Biochemist: How does the starting minibinder sit on its target, an endonuclease from Gluconobacter?

Target: MAARLLEERGLTILARRLRTPYGELDLLATDSEWLIAVEVKQRRSLRESASCLTVRQSRRLMEAFEYILLTKPEWNRPNTRFDLIVVDLSGQARRIQDALRQF

Starting binder: SGEAEREVRRLLRELREALGDPREFQKLMREVVRILQEMMGGRDYEFDEDEDEEDTSEEAKLKRLLKELYDEARRLLREYRRIRRARQ

The predicted pose of the binder on its target:
């Protein structure tokens, strides 16, 4: 579901459930300019999407993504971003681009 | 390993000068990581390991050196990302 949304936007999925010493990244997607890490959360409603990540979860996800950037340079692109996809119980999804920039 | 350390430190200085040049920054970062991975014998580095500063073994000295060099690369990567975001 989330991977299909990314592919519909022209992105290629490099990895799913990618393990690192700092935790697991749900999805890693790319095109020629971007490397995007994506966390997928399920909630009752998309209304609360901005509060889906705790400070501790955000730190772990940032550390996991940095680990990948520093140990898999072949995947690097000029731009990197961390996105959140929130899926509600009806299967509707909202993509919050650059979700870790604020932390 | 002394030669590898000097080369990484030189590359890190060049990396700082390339913060505004995405192509050059990525080229230099690939070189930095390649050498650091060679210094570790191919093992993955774990950034948050605690270190015993009293341990004087050669392995412990290497771990402290690698942590220093990786931490500098991390700081430069974070600064690069900040600059990229400001230009977007």
């Amino acid at each position: 579901m989330a991977a299909r949304l990314l592919e519909e936007r022209g992105l290629t999925i490099l990895a799913r459930r990618l393990r690192t010493p700092y935790g697991e990244l749900d999805l890693l997607a790319t095109d020629s300019e971007w490397l995007i890490a994506v966390e997928v959360k399920q909630r009752r409603s998309l209304r609360e999407s901005a509060s889906c990540l705790t400070v501790r979860q955000s730190r772990r996800l940032m550390e996991a993504f940095e680990y990948i950037l520093l140990t898999k340079p072949e995947w690097n692109r000029p731009n990197t971003r961390f996105d959140l996809i929130v899926v509600d119980l009806s299967g509707q999804a909202r993509r919050i681009q650059d979700a870790l920039r604020q932390f | 390993s002394g030669e590898a350390e000097r080369e990484v430190r030189r590359l890190l200085r060049e990396l700082r000068e390339a913060l505004g040049d995405p192509r050059e920054f990525q080229k230099l970062m690939r070189e930095v990581v390649r050498i650091l991975q060679e210094m570790m014998g191919g093992r993955d580095y774990e950034f948050d390991e605690d270190e015993d500063e009293e341990d004087t073994s050669e392995e412990a000295k290497l771990k402290r050196l690698l942590k220093e060099l990786y931490d500098e690369a991390r700081r430069l990567l974070r600064e690069y990302r900040r600059i990229r975001r400001a230009r977007q």

Structural biologist: Binder helices 2 and 3 cover target L70, loop residue F47 rests against target Y22, and binder R74 and R78 form salt bridges with target E66. All structures and outcomes here are computed, not measured.

Biochemist: Would the binder swap R74F be worth keeping?

Structural biologist: No, predicted binding declines sharply. Phenylalanine cannot reproduce arginine's salt bridge to target E66, which may be why no reliable binding mode emerges.

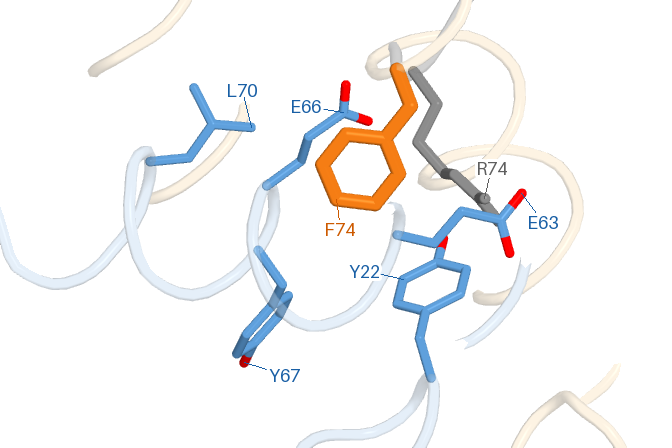
R74F near target Y22, E63, E66, Y67 and L70, with the old binder overlaid on the new pose, old side chain gray, new orange and target blue. In every panel, a dashed line is a polar contact in that particular model; only those that persist from model to model count as bonds in the text.

Biochemist: Is R85V an improvement or a regression?

Structural biologist: A predicted regression. This helix 3 arginine pairs with target D98 and touches R101. Valine holds neither, and the binder shifts.

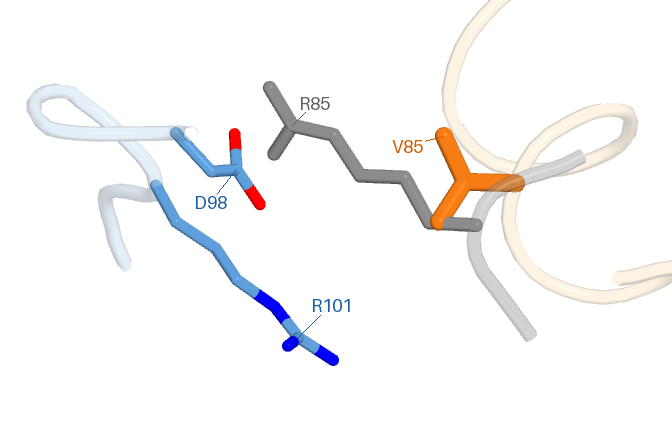
R85V beside target D98 and R101.

Biochemist: Would binding suffer with F47Y, R74V and R85K?

Structural biologist: Yes, severely, in the prediction. The original residues reach target Y22, E66 and D98, respectively, but the variant's placement is too uncertain to divide the blame.

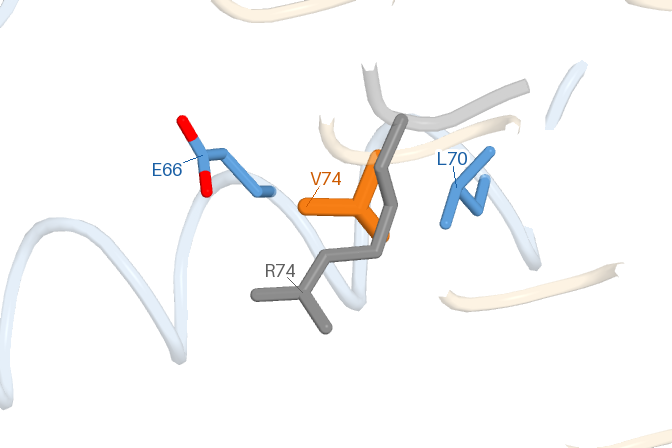
R74V beside target E66 and L70.

Biochemist: Do Q26V, Q37T and R74N favour binding?

Structural biologist: They strongly disfavour modelled binding, leaving no dependable pose. Binder Q37 only grazes target T71, but valine lacks Q26's hydrogen-bonding group for the target R77 backbone, and asparagine lacks R74's charge. Either loss could matter.

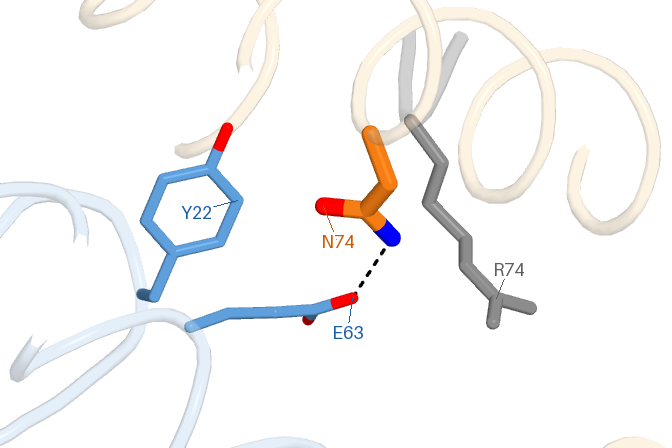
R74N near target Y22 and E63, with the old binder overlaid.

Biochemist: Would R78L be worth adopting?

Structural biologist: Yes, predicted binding improves greatly, making this the running best. Leucine on helix 3 still lies against target E66, without the salt bridge. The binder shifts off target P73, while its D44 pairs with target R19, V33 meets target T71, and F47 forms a backbone hydrogen bond with target P21. That reseating may explain the gain.

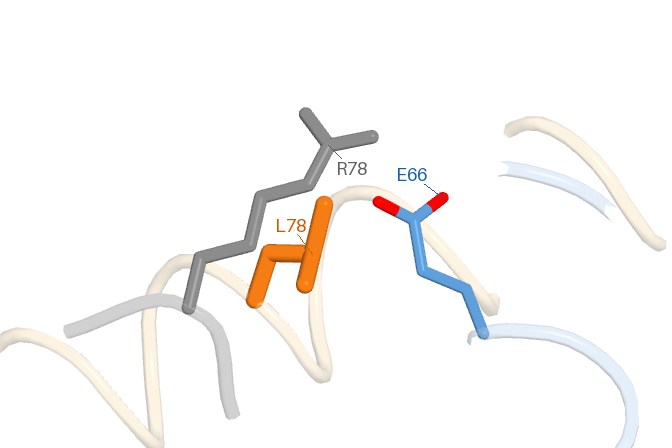
R78L beside target E66.

Biochemist: Do Y70I, R74Y and L78A improve on that?

Structural biologist: No, they bring a large computed regression and an unresolved pose. In the running best, binder Y70 nestles against target Y22, Y67 and L70, and binder R74 bridges target E63 and E66. This step plausibly weakens both packing and charge pairing.

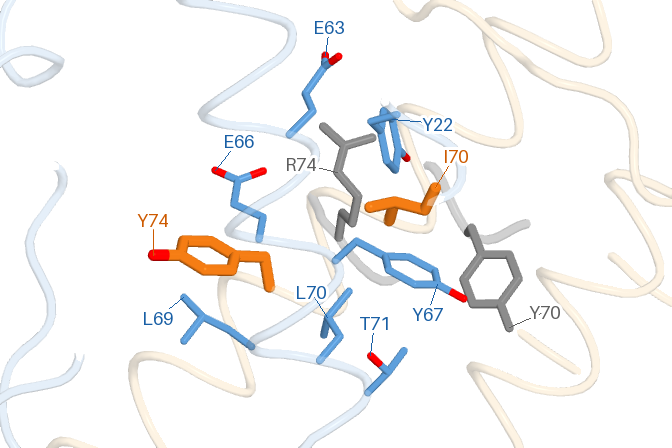
R74Y and Y70I among target Y22, E63, E66, Y67, L69, L70 and T71.

Biochemist: Would D71T, L77Y and L78K hurt binding?

Structural biologist: Yes, it is expected to suffer badly. On helix 3, D71 hydrogen-bonds to target Y22 and L77 fits against target L69 and L70. Lost bonds or crowding could contribute, but the new geometry is unreliable.

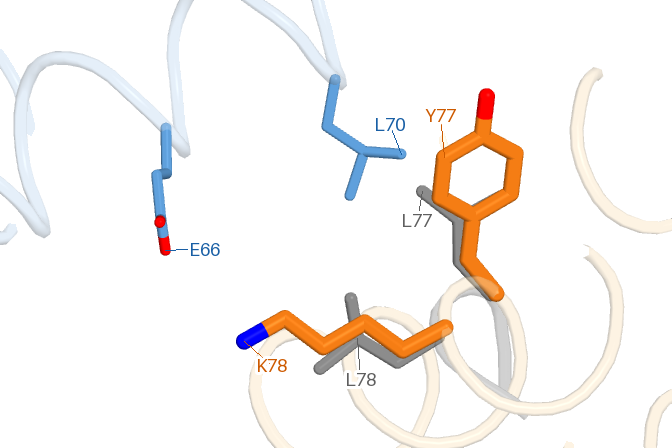
L77Y and L78K near target E66 and L70, with the old binder overlaid.

Biochemist: Does F47M favour or disfavour binding?

Structural biologist: It heavily disfavours predicted binding, and the docking becomes uncertain. The flat ring lies against target P21 and Y22, perhaps steadying the loop's backbone hydrogen bond as flexible methionine cannot.

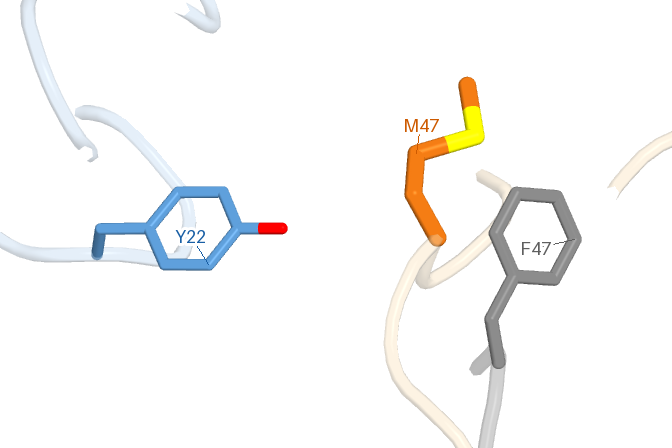
F47M near target Y22, with the old binder overlaid.

Biochemist: Are D44Y, R74V and L78N worth keeping?

Structural biologist: No, computed binding falls steeply, with no trustworthy placement. Together they remove the charges that pair with target R19, E63 and E66, plus leucine's contact with E66.

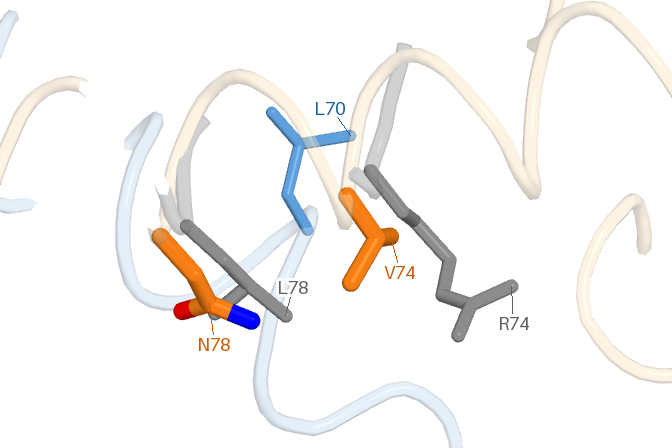
R74V and L78N near target L70, with the old binder overlaid.

Biochemist: Is D44S better or worse than the running best?

Structural biologist: Neither; it is predicted to perform on par and is not retained. The loop loses its salt bridge to target R19, and binder E49 approaches the like-charged target E63. That bridge seems dispensable.

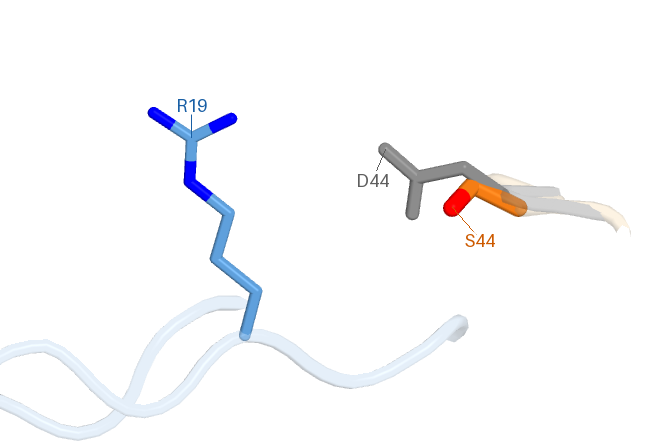
D44S beside target R19.

Biochemist: Would binding suffer with A73M?

Structural biologist: Yes, modelled binding suffers greatly. This helix 3 alanine tucks against target L70, probably leaving no room for methionine, though no reliable structure confirms a clash.

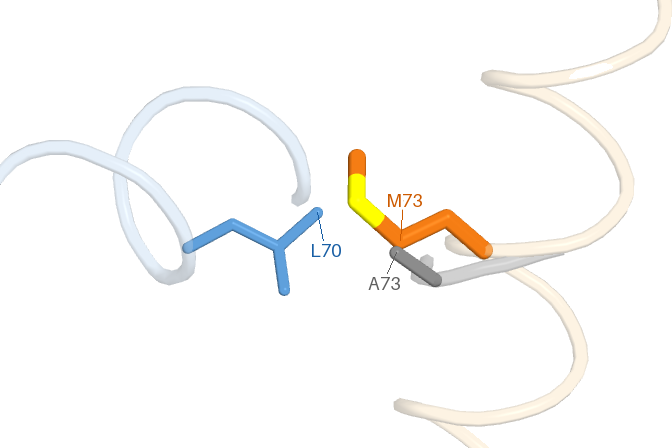
A73M beside target L70.

Biochemist: Do L15A, L78R and R84Q favour binding?

Structural biologist: They favour it in the prediction, and all three join the running best. Restored R78 pairs with target E66 again. Binder E46 gains a salt bridge to target R19 and R74 meets target Y67, while binder M29 leaves target L70. Positions 15, on helix 1, and 84, on helix 3, have no lasting target contact before or after this step, so contacts do not explain their part.

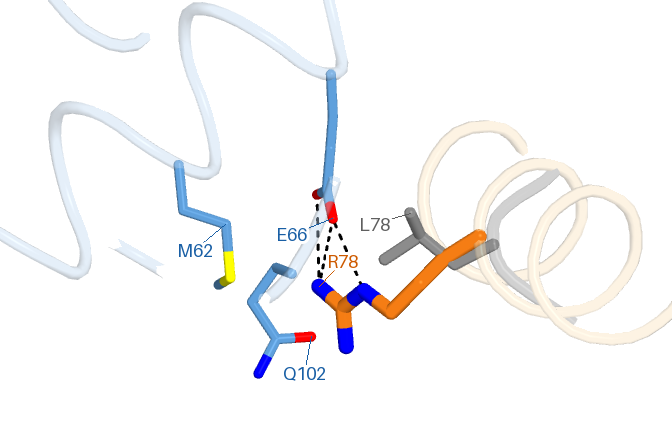
L78R beside target M62, E66 and Q102.

Biochemist: Would D48W, D71M and R74Y be worth adding?

Structural biologist: No, expected binding drops sharply and the pose becomes doubtful. Loop residue D48 only skims the target, whereas binder D71 and R74 both hydrogen-bond to target Y22. Disrupting that network and R74's salt bridges is a plausible cause.

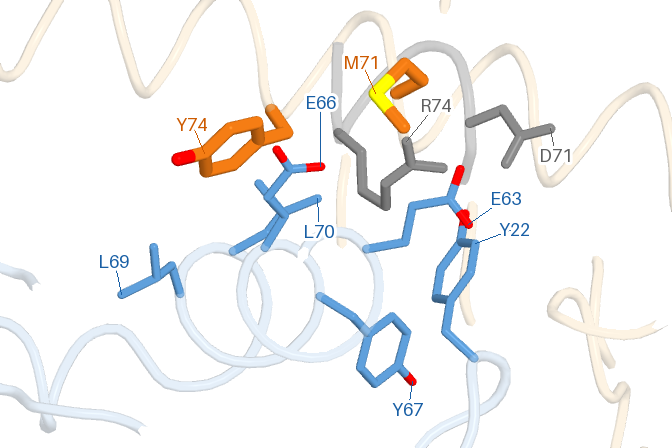
R74Y and D71M among target Y22, E63, E66, Y67, L69 and L70.

Biochemist: Are F47Y, Y70W and R74I an improvement or a regression?

Structural biologist: A modelled regression. Both new aromatics keep the old contacts, with Y47 also reaching target R60 and W70 target T71. Isoleucine retains some packing but loses the salt bridges to target E63 and E66 and the hydrogen bond to Y22, which may outweigh those additions.

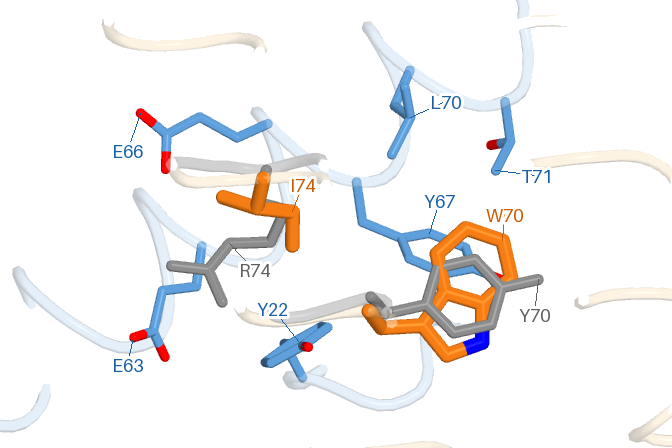
R74I and Y70W among target Y22, E63, E66, Y67, L70 and T71.

Biochemist: Would E46Y harm binding?

Structural biologist: No, predicted binding holds steady, and E46 stays. Tyrosine trades this loop position's salt bridge with target R19 for a hydrogen bond and packing with target R60, apparently an even exchange.

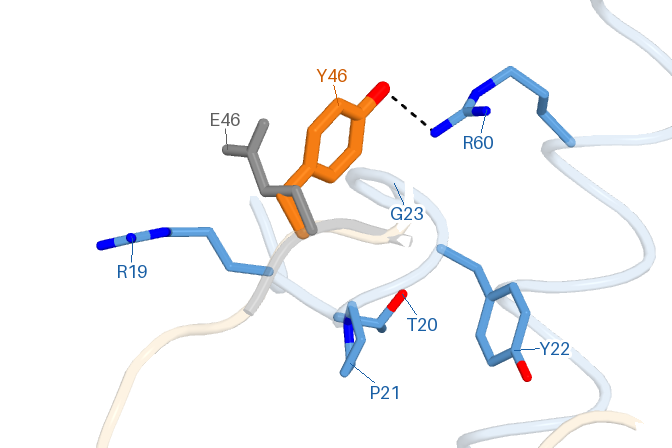
E46Y among target R19, T20, P21, Y22, G23 and R60.

Biochemist: Do V33Y, D71N and R78K favour or disfavour binding?

Structural biologist: They strongly disfavour computed binding. On helix 2, Y33 gains contacts with target Y22 and Y67, but the binder shifts. Its N71 and F47 lose target Y22, and K78 makes no bridge to target E66. The larger ring may displace useful contacts, though this step does not isolate it.

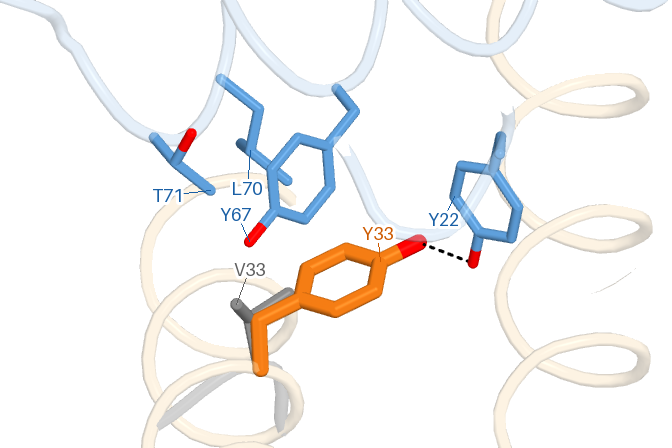
V33Y near target Y22, Y67, L70 and T71, with the old binder overlaid.

Biochemist: Is M40R worth keeping?

Structural biologist: Not especially; predicted binding barely changes, so M40 stays. This helix 2 methionine just brushes target Y67. Arginine hydrogen-bonds to it, but binder Y70 loses target L70, perhaps cancelling the benefit.

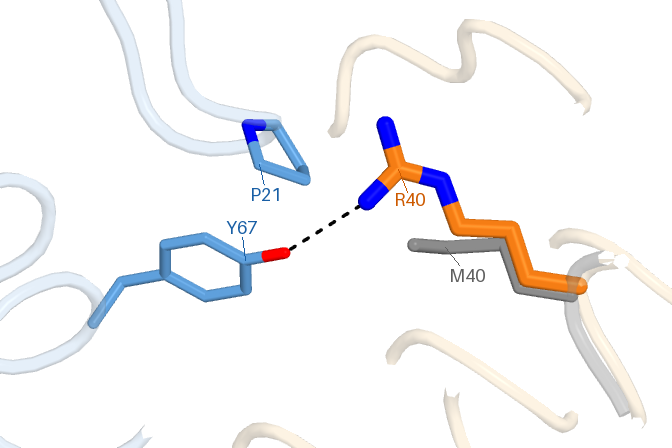
M40R beside target P21 and Y67.

Biochemist: Is R74Y alone an improvement or a regression?

Structural biologist: A large predicted regression, with no convincing pose. Tyrosine can pack and hydrogen-bond, but like every other replacement tried here, it offers no positive charge to target E63 and E66.

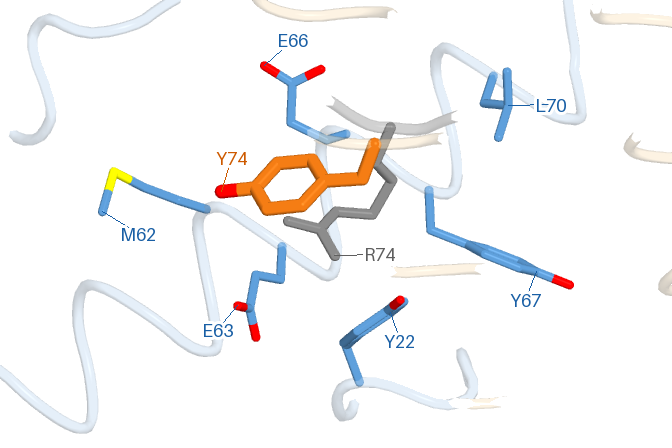
R74Y among target Y22, M62, E63, E66, Y67 and L70.

Biochemist: Which design is best overall?

Structural biologist: The one from the L15A, L78R and R84Q step, with a confidently modelled interface and far better predicted binding than the start. Because position 78 returns to arginine, that overall gain belongs jointly to L15A and R84Q, presumably through indirect effects.

Final binder: SGEAEREVRRLLREAREALGDPREFQKLMREVVRILQEMMGGRDYEFDEDEDEEDTSEEAKLKRLLKELYDEARRLLREYRRIQRARQ

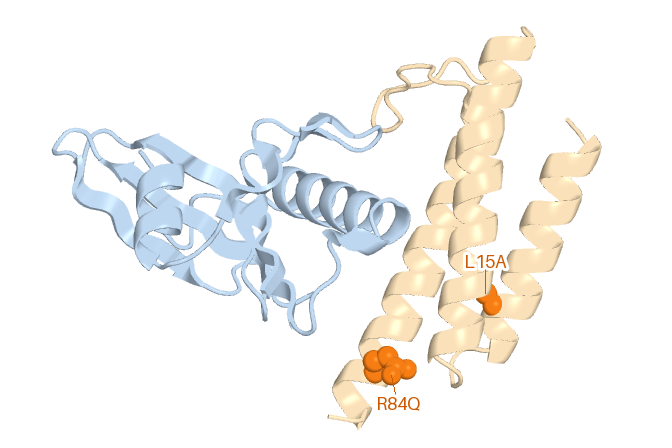
The final complex, target pale blue and binder pale orange, with the changed side chains A15 and Q84 as orange spheres.

Biochemist: What does this target want from a binder?

Structural biologist: The predictions favour arginine at binder position 74, pairing with target E63 and E66, and aspartate at 71, hydrogen-bonding to target Y22. They favour aromatic rings at binder 47 and 70 against that same tyrosine, with compact nonpolar V33, A73 and L77 around target L70. Binder 78 can be arginine or leucine depending on context, while 40, 44 and 46 tolerate some change. They disfavour neutral residues at 74, methionine at 47 or 73, and extra contacts bought at the expense of the network around target Y22.